# Designing a minibinder against a Rhodobacterales GIY-YIG protein

The target is a GIY-YIG domain-containing protein from Rhodobacterales, possibly just one domain of it: MSIYHLVIRSSQNCDMTHFVYIMASRPNGAIYIGRTRDLHSRVQHHRDGRSVHTAKYKIKTLVWFETHDDFDTSLRRERAIKRWRRAWKNQLIHTANPHWQDITIHIPV

The starting design is a 93-residue minibinder: MTEKEKYKYYYNKIIEVLKKKKIKFKEFKEKDSAMIKFEIDEKKYLINIAYEKINGKRKVTFFLSAKKDGSTSNRLSEEEVKELLKILEKYEQ

The predicted pose of the binder on its target:
């Protein structure tokens, strides 16, 4: 059994999914950390320039996300990641997505 | 086991297994959290262990990130951490 199955759970397709996510302007560029219940819609809002901060810094690429079973866990995770040094945020992104590719196609349905 | 003891136990256990199996790794540690990056068969993984306050109580949480084409991170239960350790213990160079 591979380690990969621990990153992607087959049973995470539920109504209670909460996402913590990271958007970026370019590899190693400006980043935005957010939380949402509807990641597809939220990413589109950022791309459309409907968020002042991400529009200002041209932050339009989804580069990382994490699923959570409840609101409290997702909120605390978002807050924790926001407080990390930039180097830790970069390590998180680089490990999962070394080329900072857009991963919108991988958002669970 | 207290949550502080659980943090120390799993942190130390993960490091011990990585060393025993000669798995290449690098760690980044702060007061209440750690990141351990490790590599198996040229695939990189990151486990993040956090000791944080949730609803007024300190709890240990575990997160695993891995490369996939546009990959993700997932929170691990304690049972899933034990499963990860079993997988690592079986690893052959």
């Amino acid at each position: 059994m591979s380690i990969y199955h621990l990153v992607i759970r087959s049973s995470q397709n539920c109504d209670m999914t909460h996402f913590v996510y990271i958007m970026a302007s370019r590899p190693n560029g400006a980043i935005y950390i957010g939380r949402t219940r509807d990641l597809h819609s939220r990413v589109q809002h950022h791309r459309d320039g409907r968020s002042v901060h991400t529009a200002k810094y041209k932050i339009k690429t989804l580069v990382w996300f994490e699923t959570h079973d409840d609101f409290d866990t997702s909120l605390r995770r978002e807050r924790a990641i926001k407080r990390w040094r930039r180097a830790w945020k970069n390590q998180l992104i680089h490990t999962a997505n070394p080329h900072w590719q857009d991963i919108t196609i991988h958002i669970p349905v | 086991m207290t949550e502080k003891e659980k943090y120390k136990y799993y942190y130390n256990k993960i490091i011990e297994v990585l060393k025993k199996k000669k798995i290449k790794f690098k760690e980044f540690k702060e007061k209440d959290s750690a990141m351990i990056k490790f590599e198996i068969d040229e695939k990189k993984y990151l486990i993040n262990i956090a000791y944080e306050k949730i609803n007024g109580k300190r709890k240990v949480t575990f997160f695993l990130s891995a490369k996939k084409d546009g990959s993700t991170s997932n929170r691990l239960s304690e049972e899933e951490v034990k499963e990860l350790l079993k997988i690592l213990e079986k690893y052959e160079q």

The site on the target takes in an N-terminal helix carrying Ile3, Leu6, Val7 and Arg9, a strand from Trp64 to His68, a helix bearing Arg76 and Arg77, and a stretch from Trp84 to Ala96. The binder meets it with five strands, their loops and its second helix. All structures and binding outcomes here come from computation, and none has been measured.

Each step modifies the running best. Changed residues belong to the binder, and the residues they touch belong to the target.

## The central strands

The first step puts histidine in place of Glu52, glutamate in place of Ile54 and alanine in place of Arg75. Glu52 grazes the target's Arg76 and Ala80, Ile54 rests on Arg76, and Arg75 lies against Thr73 with a backbone hydrogen bond to Arg9. So changed, the binder is predicted to bind less readily. Glu54 forms a salt bridge with Arg76, but His52 hardly reaches that residue and Ala75 keeps only a faint touch on Arg9. The new charge pair may not repay the lost contacts.

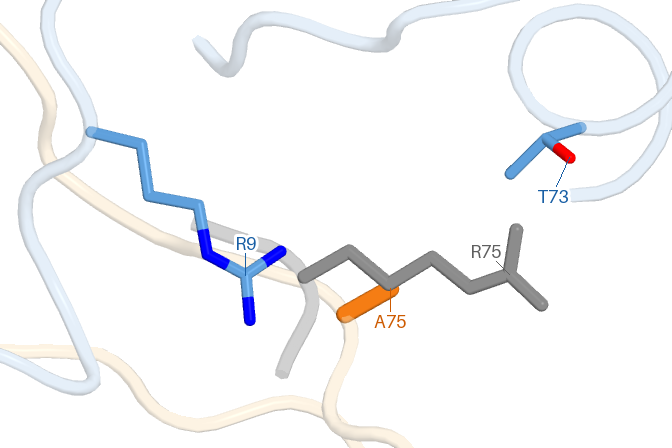
Alanine (orange) in place of the binder's Arg75 (gray), with the target's Arg9 and Thr73 (blue). Only one of the repeated predictions is pictured each time, with dashes for its possible hydrogen bonds; some don't hold up in repeat predictions, and the text doesn't count them.

Next come methionine in place of Leu46, which lies against Gln91 and Thr95, and alanine in place of Ser65, which skims Val7, Trp64, Leu92 and Thr95. This mutant should bind far less avidly than the running best. It has no reliable modelled pose, so neither change can be singled out.

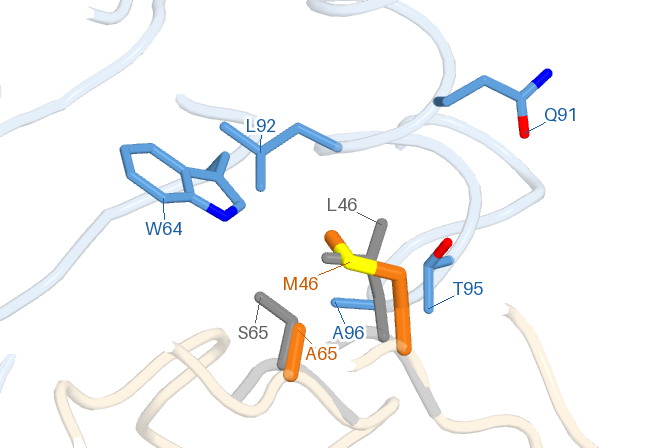
Methionine in place of Leu46 and alanine in place of Ser65, with the target's Trp64, Gln91, Leu92, Thr95 and Ala96.

A single change follows: tyrosine in place of Phe63, whose ring sits against Glu66, His68 and Arg77. The predicted outcome is an improvement, and the variant becomes the running best. Tyr63 keeps the same partners. Its hydroxyl probably suits these polar surroundings, although no new hydrogen bond appears.

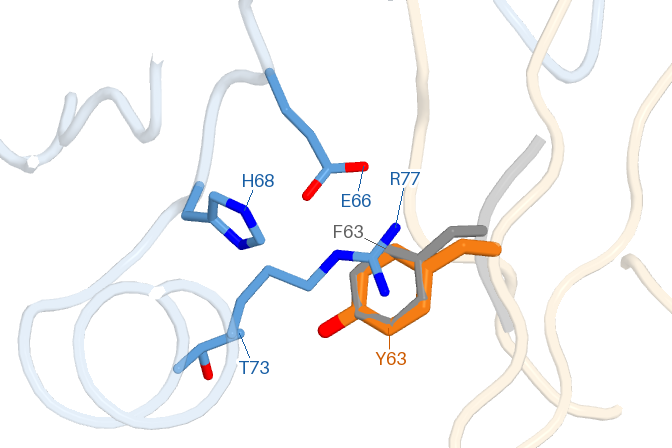
Tyrosine in place of Phe63, with the target's Glu66, His68, Thr73 and Arg77.

Glutamine in place of Ser71 alters a loop residue that touches Ile8. In predicted binding, the advantage goes to the running best. Gln71 lies against Trp64, Ala96 and Ile103 instead. The binder's Lys67 gains a backbone hydrogen bond to Tyr4 while its Leu46 leaves Gln91, suggesting that the longer side chain fits only by shifting the binder.

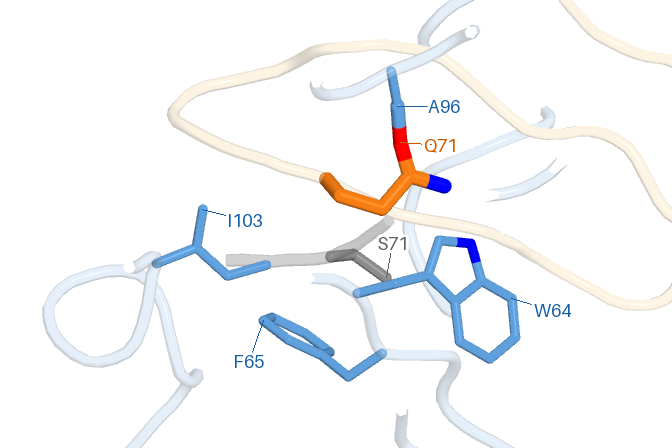
Glutamine in place of Ser71, with the old binder overlaid on the new pose and the target's Trp64, Phe65, Ala96 and Ile103.

## Around the target's N-terminal helix

With phenylalanine in place of Ile87, a helix residue that contacts Met1 and Ile3, the binder is expected to bind about as before. The ring keeps both partners, while the binder's Leu84 loses Leu6 and its Lys67 gains a backbone hydrogen bond to Tyr4. Either hydrophobic shape seems acceptable here, and Ile87 stays.

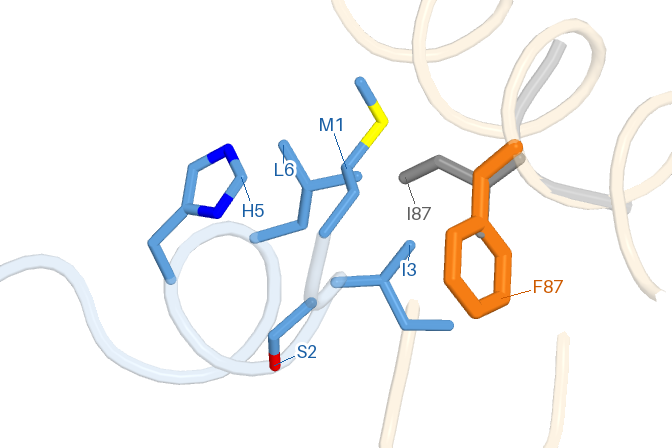
Phenylalanine in place of Ile87, with the target's Met1, Ser2, Ile3, His5 and Leu6.

The next step pairs arginine in place of Lys43, which rests on Tyr4, with methionine in place of Glu83, which hydrogen-bonds to His5. The mutant should bind much less avidly than the running best. Arg43 stays on Tyr4, but Met83 trades His5 for Met1. Losing that polar contact is a plausible cost, which new hydrogen bonds from the binder's Asn74 to Val7 and Thr67 do not appear to cover.

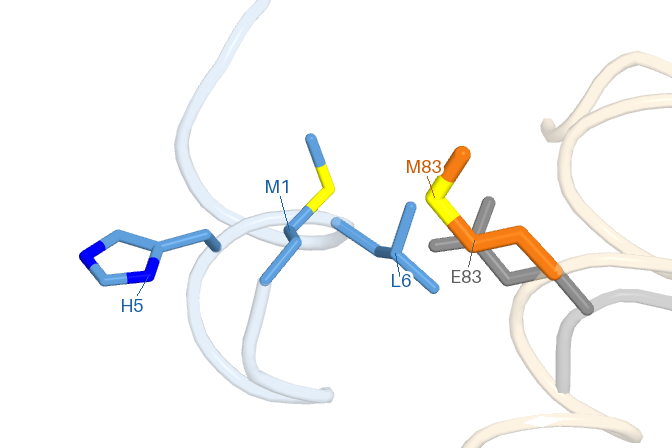
Methionine in place of Glu83, with the target's Met1, His5 and Leu6.

Three changes come together: glutamine in place of Lys44, methionine in place of Tyr63 and aspartate in place of Glu80. Lys44 grazes Thr95, Tyr63 covers Glu66, His68 and Arg77, and Glu80 leans on Leu6. The computed outcome is a steep decline. Gln44 remains peripheral, Met63 retains only Arg77, and Asp80 scarcely reaches Leu6 or Arg9. Both the missing ring and the shorter acid could contribute.

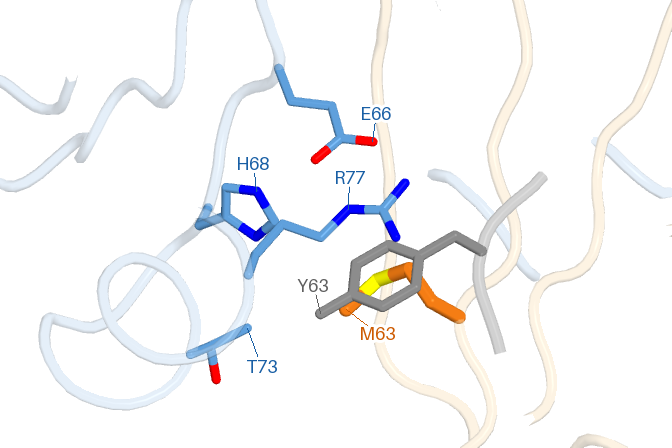
Methionine in place of Tyr63, with the target's Glu66, His68, Thr73 and Arg77.

Another step brings isoleucine in place of Tyr45, isoleucine in place of Leu64 and methionine in place of Leu76. Tyr45 touches Ile3 and Tyr4, Leu64 touches Leu6 and Val7, and Leu76 touches Leu6. The predicted comparison favors the running best. Ile64 adds Ile3 to its partners, but Ile45 loses Tyr4, Met76 nearly leaves Leu6, and the binder's Ile87 comes off Ile3. All the new residues are hydrophobic, so shape is the likely difficulty.

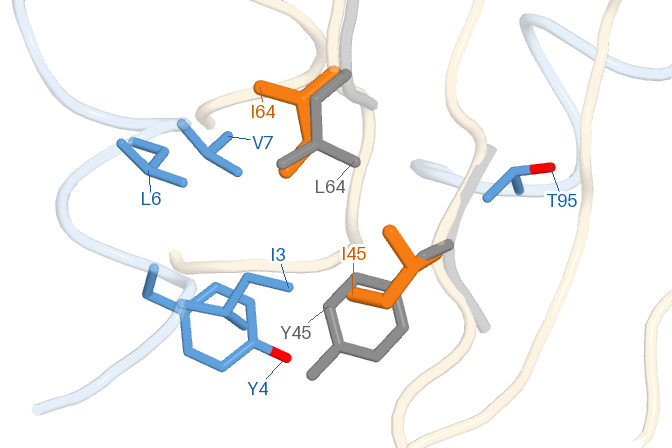
Isoleucine in place of both Leu64 and Tyr45, with the target's Ile3, Tyr4, Leu6, Val7 and Thr95.

## The target's arginines and tryptophans

Given phenylalanine in place of Glu52, which only brushes Ala80, the binder is predicted to bind far less readily. Phe52 settles against Arg76, and the binder's Lys53 gains a backbone hydrogen bond to it, so the contacts do not explain the drop. This change and the earlier histidine both remove a negative charge near an arginine, which may matter even without a salt bridge.

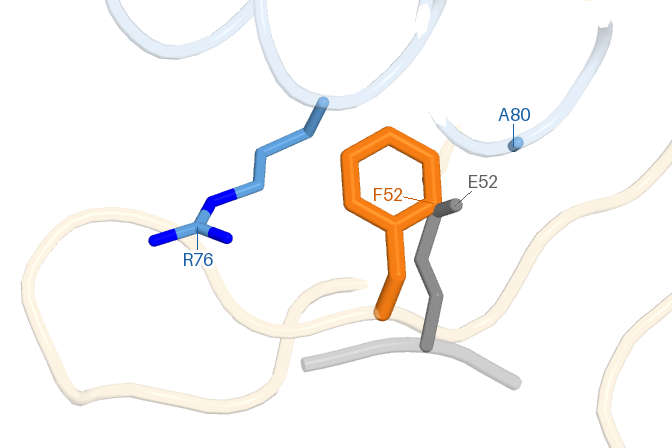
Phenylalanine in place of Glu52, with the target's Arg76 and Ala80.

Histidine in place of Glu30 alters a residue that forms a salt bridge with Arg85 and lies against Trp88. The mutant should bind much less avidly than the running best. His30 keeps Trp88, but the salt bridge is gone. With nothing else changed, the lost charge pair is the likely cause.

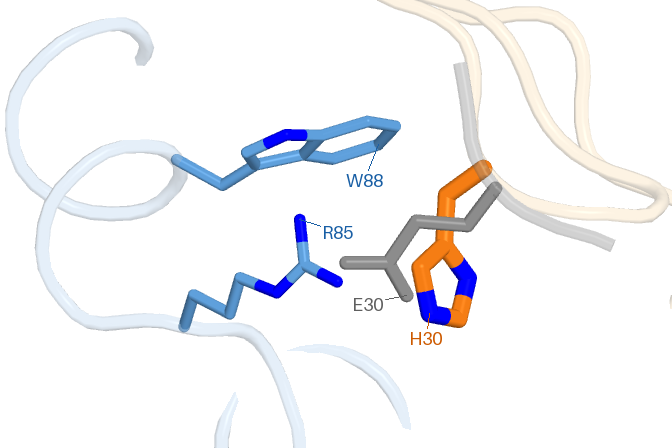
Histidine in place of Glu30, with the target's Arg85 and Trp88.

The binder next receives tyrosine in place of Ser33 and glycine in place of both Leu46 and Asn48. Ser33 touches Trp88, Leu46 touches Gln91 and Thr95, and Asn48 rests on Trp84 while hydrogen-bonding to Arg77. The predicted outcome is a large decline, with no dependable pose. The glycines remove contacting side chains and may loosen their strand, and the tyrosine could crowd Trp88.

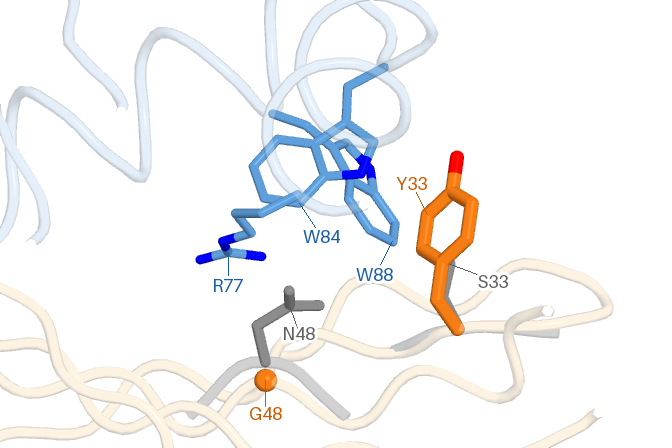
Tyrosine in place of Ser33 and glycine in place of Asn48, overlaid on the earlier design's pose, with the target's Arg77, Trp84 and Trp88.

## The binder's sheet and the helix beside it

This step combines aspartate in place of Thr72, lysine in place of Glu80 and methionine in place of Glu83. Thr72 touches Ala96 and hydrogen-bonds to the backbone of Phe65, Glu80 leans on Leu6, and Glu83 bonds to His5. The running best has a wide predicted advantage, and the variant's placement is too uncertain to read. Lys80 may repel the target's Arg9, and Asp72 may bring a charge into nonpolar surroundings.

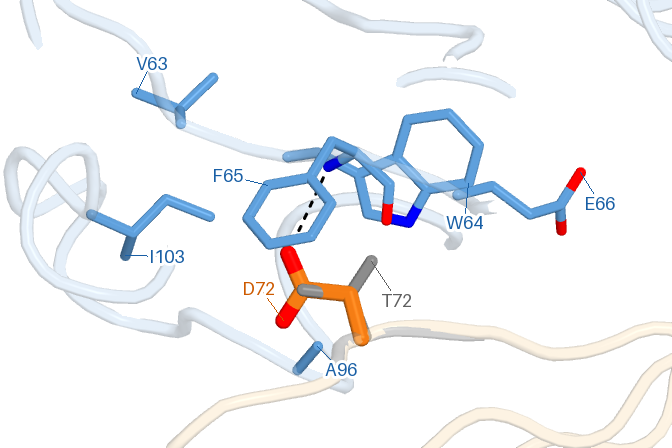
Aspartate in place of Thr72, with the target's Val63, Trp64, Phe65, Glu66, Ala96 and Ile103.

Then come leucine in place of Met35, which lies on Trp84 and Trp88, and threonine in place of Ser65, which just reaches Leu92 and Thr95. The binder is now predicted to bind more readily, and both changes carry forward. Leu35 keeps both tryptophans. Thr65 fits against Leu92, Thr95 and Ala96, while the binder's Leu46 trades Gln91 for Leu92. Threonine's extra methyl plausibly fills a gap, though the less flexible leucine may also help.

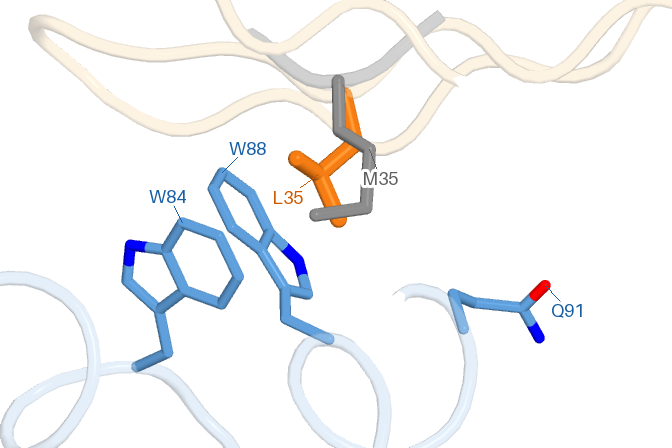
Leucine in place of Met35, with the target's Trp84, Trp88 and Gln91.

The following variant has asparagine in place of Ser73, aspartate in place of Glu80 and tyrosine in place of Leu88. Ser73 touches Trp64 and hydrogen-bonds to Glu66, Glu80 touches Leu6 and forms a salt bridge with Arg9, and Leu88 grazes Ile3. It should bind far less avidly than the running best. Asn73 swaps the Glu66 bond for bonds to the backbone of Phe65 and Thr67, Asp80 keeps the salt bridge, and Tyr88 rests on Ile3. However, the binder's Lys43, Tyr45 and Ala66 all leave Tyr4, which may outweigh those gains.

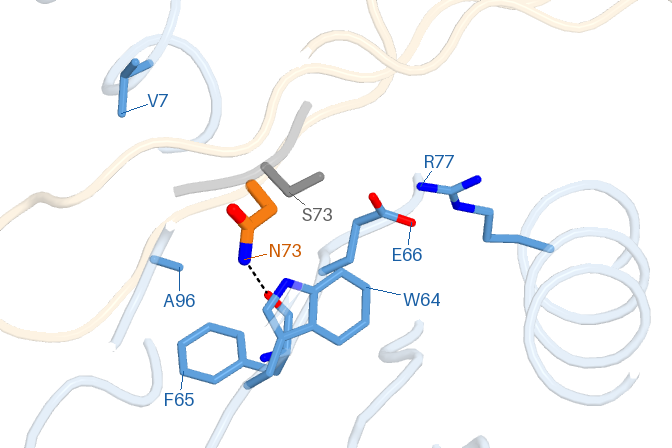
Asparagine in place of Ser73, with the target's Val7, Trp64, Phe65, Glu66, Arg77 and Ala96.

Two rings are exchanged next: leucine in place of Phe38, which contacts Ile3, and serine in place of Tyr63, which covers Glu66, His68 and Arg77. The expected outcome is a sharp decline in binding. No trustworthy pose emerges. Serine is probably too small to span tyrosine's partners, but the change at position 38 could share the cost.

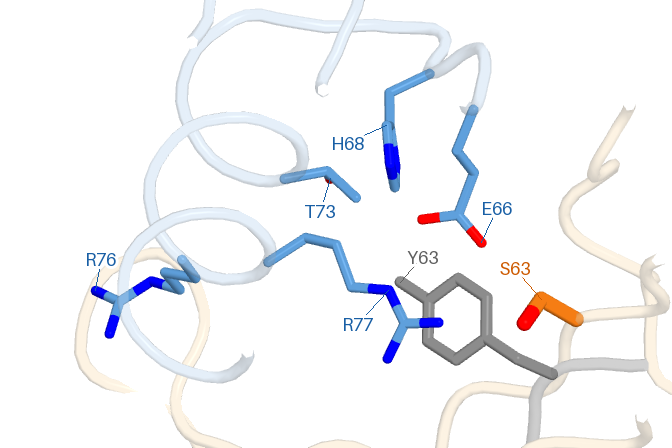
Serine in place of Tyr63, with the target's Glu66, His68, Thr73, Arg76 and Arg77.

Isoleucine in place of Lys37, which hydrogen-bonds to Gln91, now accompanies methionine in place of Tyr63 and aspartate in place of Glu80. Tyr63 still covers Glu66, His68 and Arg77, and Glu80 meets Leu6 and Arg9. Predicted binding strongly favors the running best. Ile37 touches Gln91 without bonding, Met63 loses Glu66, and Asp80 keeps its salt bridge but leaves Leu6. Both variants combining Met63 and Asp80 fare badly, casting suspicion on the pair without separating them.

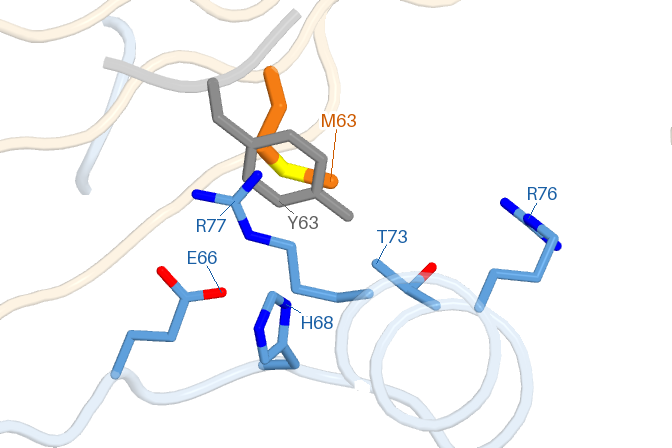
Methionine in place of Tyr63, with the target's Glu66, His68, Thr73, Arg76 and Arg77.

## Facing the target's Val7 and Trp88

One step introduces glycine in place of Ala66, phenylalanine in place of Thr72 and leucine in place of Asn74. Ala66 touches Tyr4, Thr72 skims Val7 and Ala96, and Asn74 rests on Val7 while hydrogen-bonding to Arg9 and the backbone of Leu6. The binder is predicted to bind more readily, and this becomes the running best. Phe72 and Leu74 both lie against Val7, while Gly66 only brushes Thr95 and Ala96. The binder's Asp69 and Glu80 gain hydrogen bonds to His106 and Ser10 respectively, though its Leu64 leaves Leu6 and Val7. Hydrophobic cover on Val7 may repay the lost asparagine bonds, with glycine perhaps making room, but no change is tested alone.

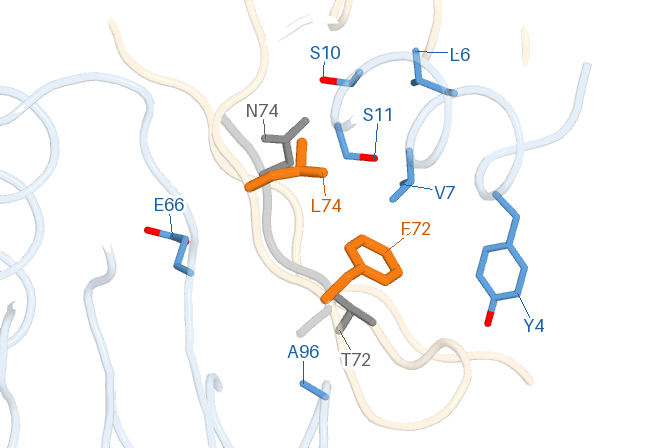
Leucine in place of Asn74 and phenylalanine in place of Thr72, with the target's Tyr4, Leu6, Val7, Ser10, Ser11, Glu66 and Ala96.

Glutamate in place of Ser33, which touches Trp88, is paired with glutamine in place of Lys44, which grazes Thr95. The mutant should bind much as the running best does, and is not kept. Glu33 retains Trp88 and adds a hydrogen bond to Trp84, while Gln44 remains peripheral. The cost of drawing a charged group out of water may cancel the new bond.

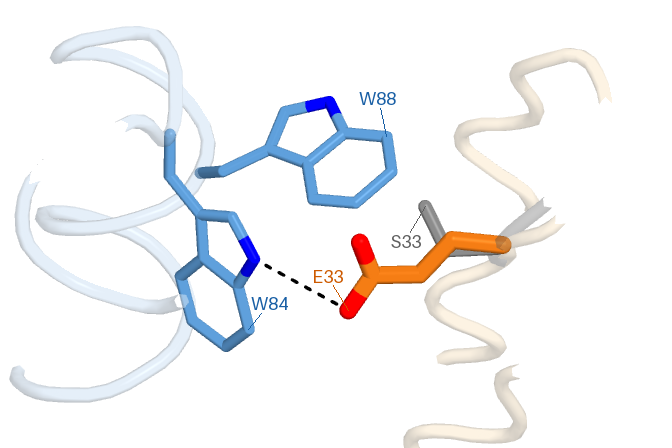
Glutamate in place of Ser33, with the target's Trp84 and Trp88.

## What the target wants

The best design overall carries Leu35, Tyr63, Thr65, Gly66, Phe72 and Leu74. It is predicted to bind far better than the starting design, with a confidently modelled interface.

Its sequence is: MTEKEKYKYYYNKIIEVLKKKKIKFKEFKEKDSALIKFEIDEKKYLINIAYEKINGKRKVTFYLTGKKDGSFSLRLSEEEVKELLKILEKYEQ

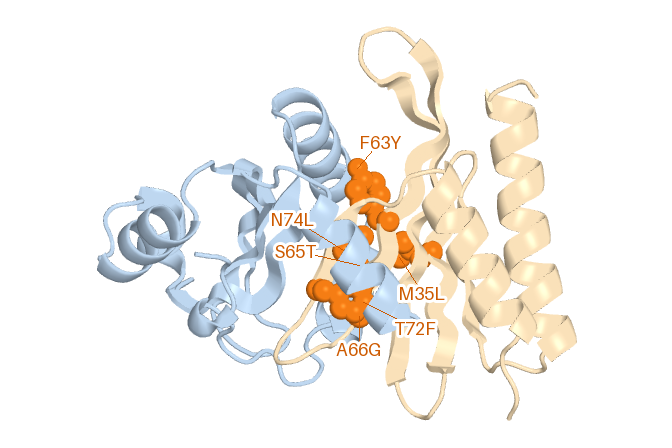
The final complex, with the target in pale blue, the binder in pale orange and side chains that differ from the start as orange spheres.

The predictions favor hydrophobic cover on the target's N-terminal helix. The binder's Phe72 and Leu74 meet Val7, and its Phe38, Tyr45, Leu84 and Ile87 gather around Ile3, with phenylalanine also tolerated at position 87. Across the site, they favor the binder's Leu35 on Trp84 and Trp88, and its Leu46 and Thr65 against Leu92. The preferences at binder positions 35, 65, 66, 72 and 74 rest on combined changes.

The clearest single-change evidence supports tyrosine at binder position 63, against Glu66, His68 and Arg77, and glutamate at binder position 30, paired with Arg85. The predictions also favor keeping the binder's Glu52 near Arg76 and its small Ser71. Less directly, they support its Glu80 and Glu83 near Arg9 and Ser10, and the hydrogen bonds from its Lys37, Asn48 and Ser73.

They argue against removing those acids, shortening Glu80, dropping the ring at position 63 or stripping strand positions 46 and 48 to glycine. An added contact is not enough by itself, since several variants gain one and still lose predicted affinity.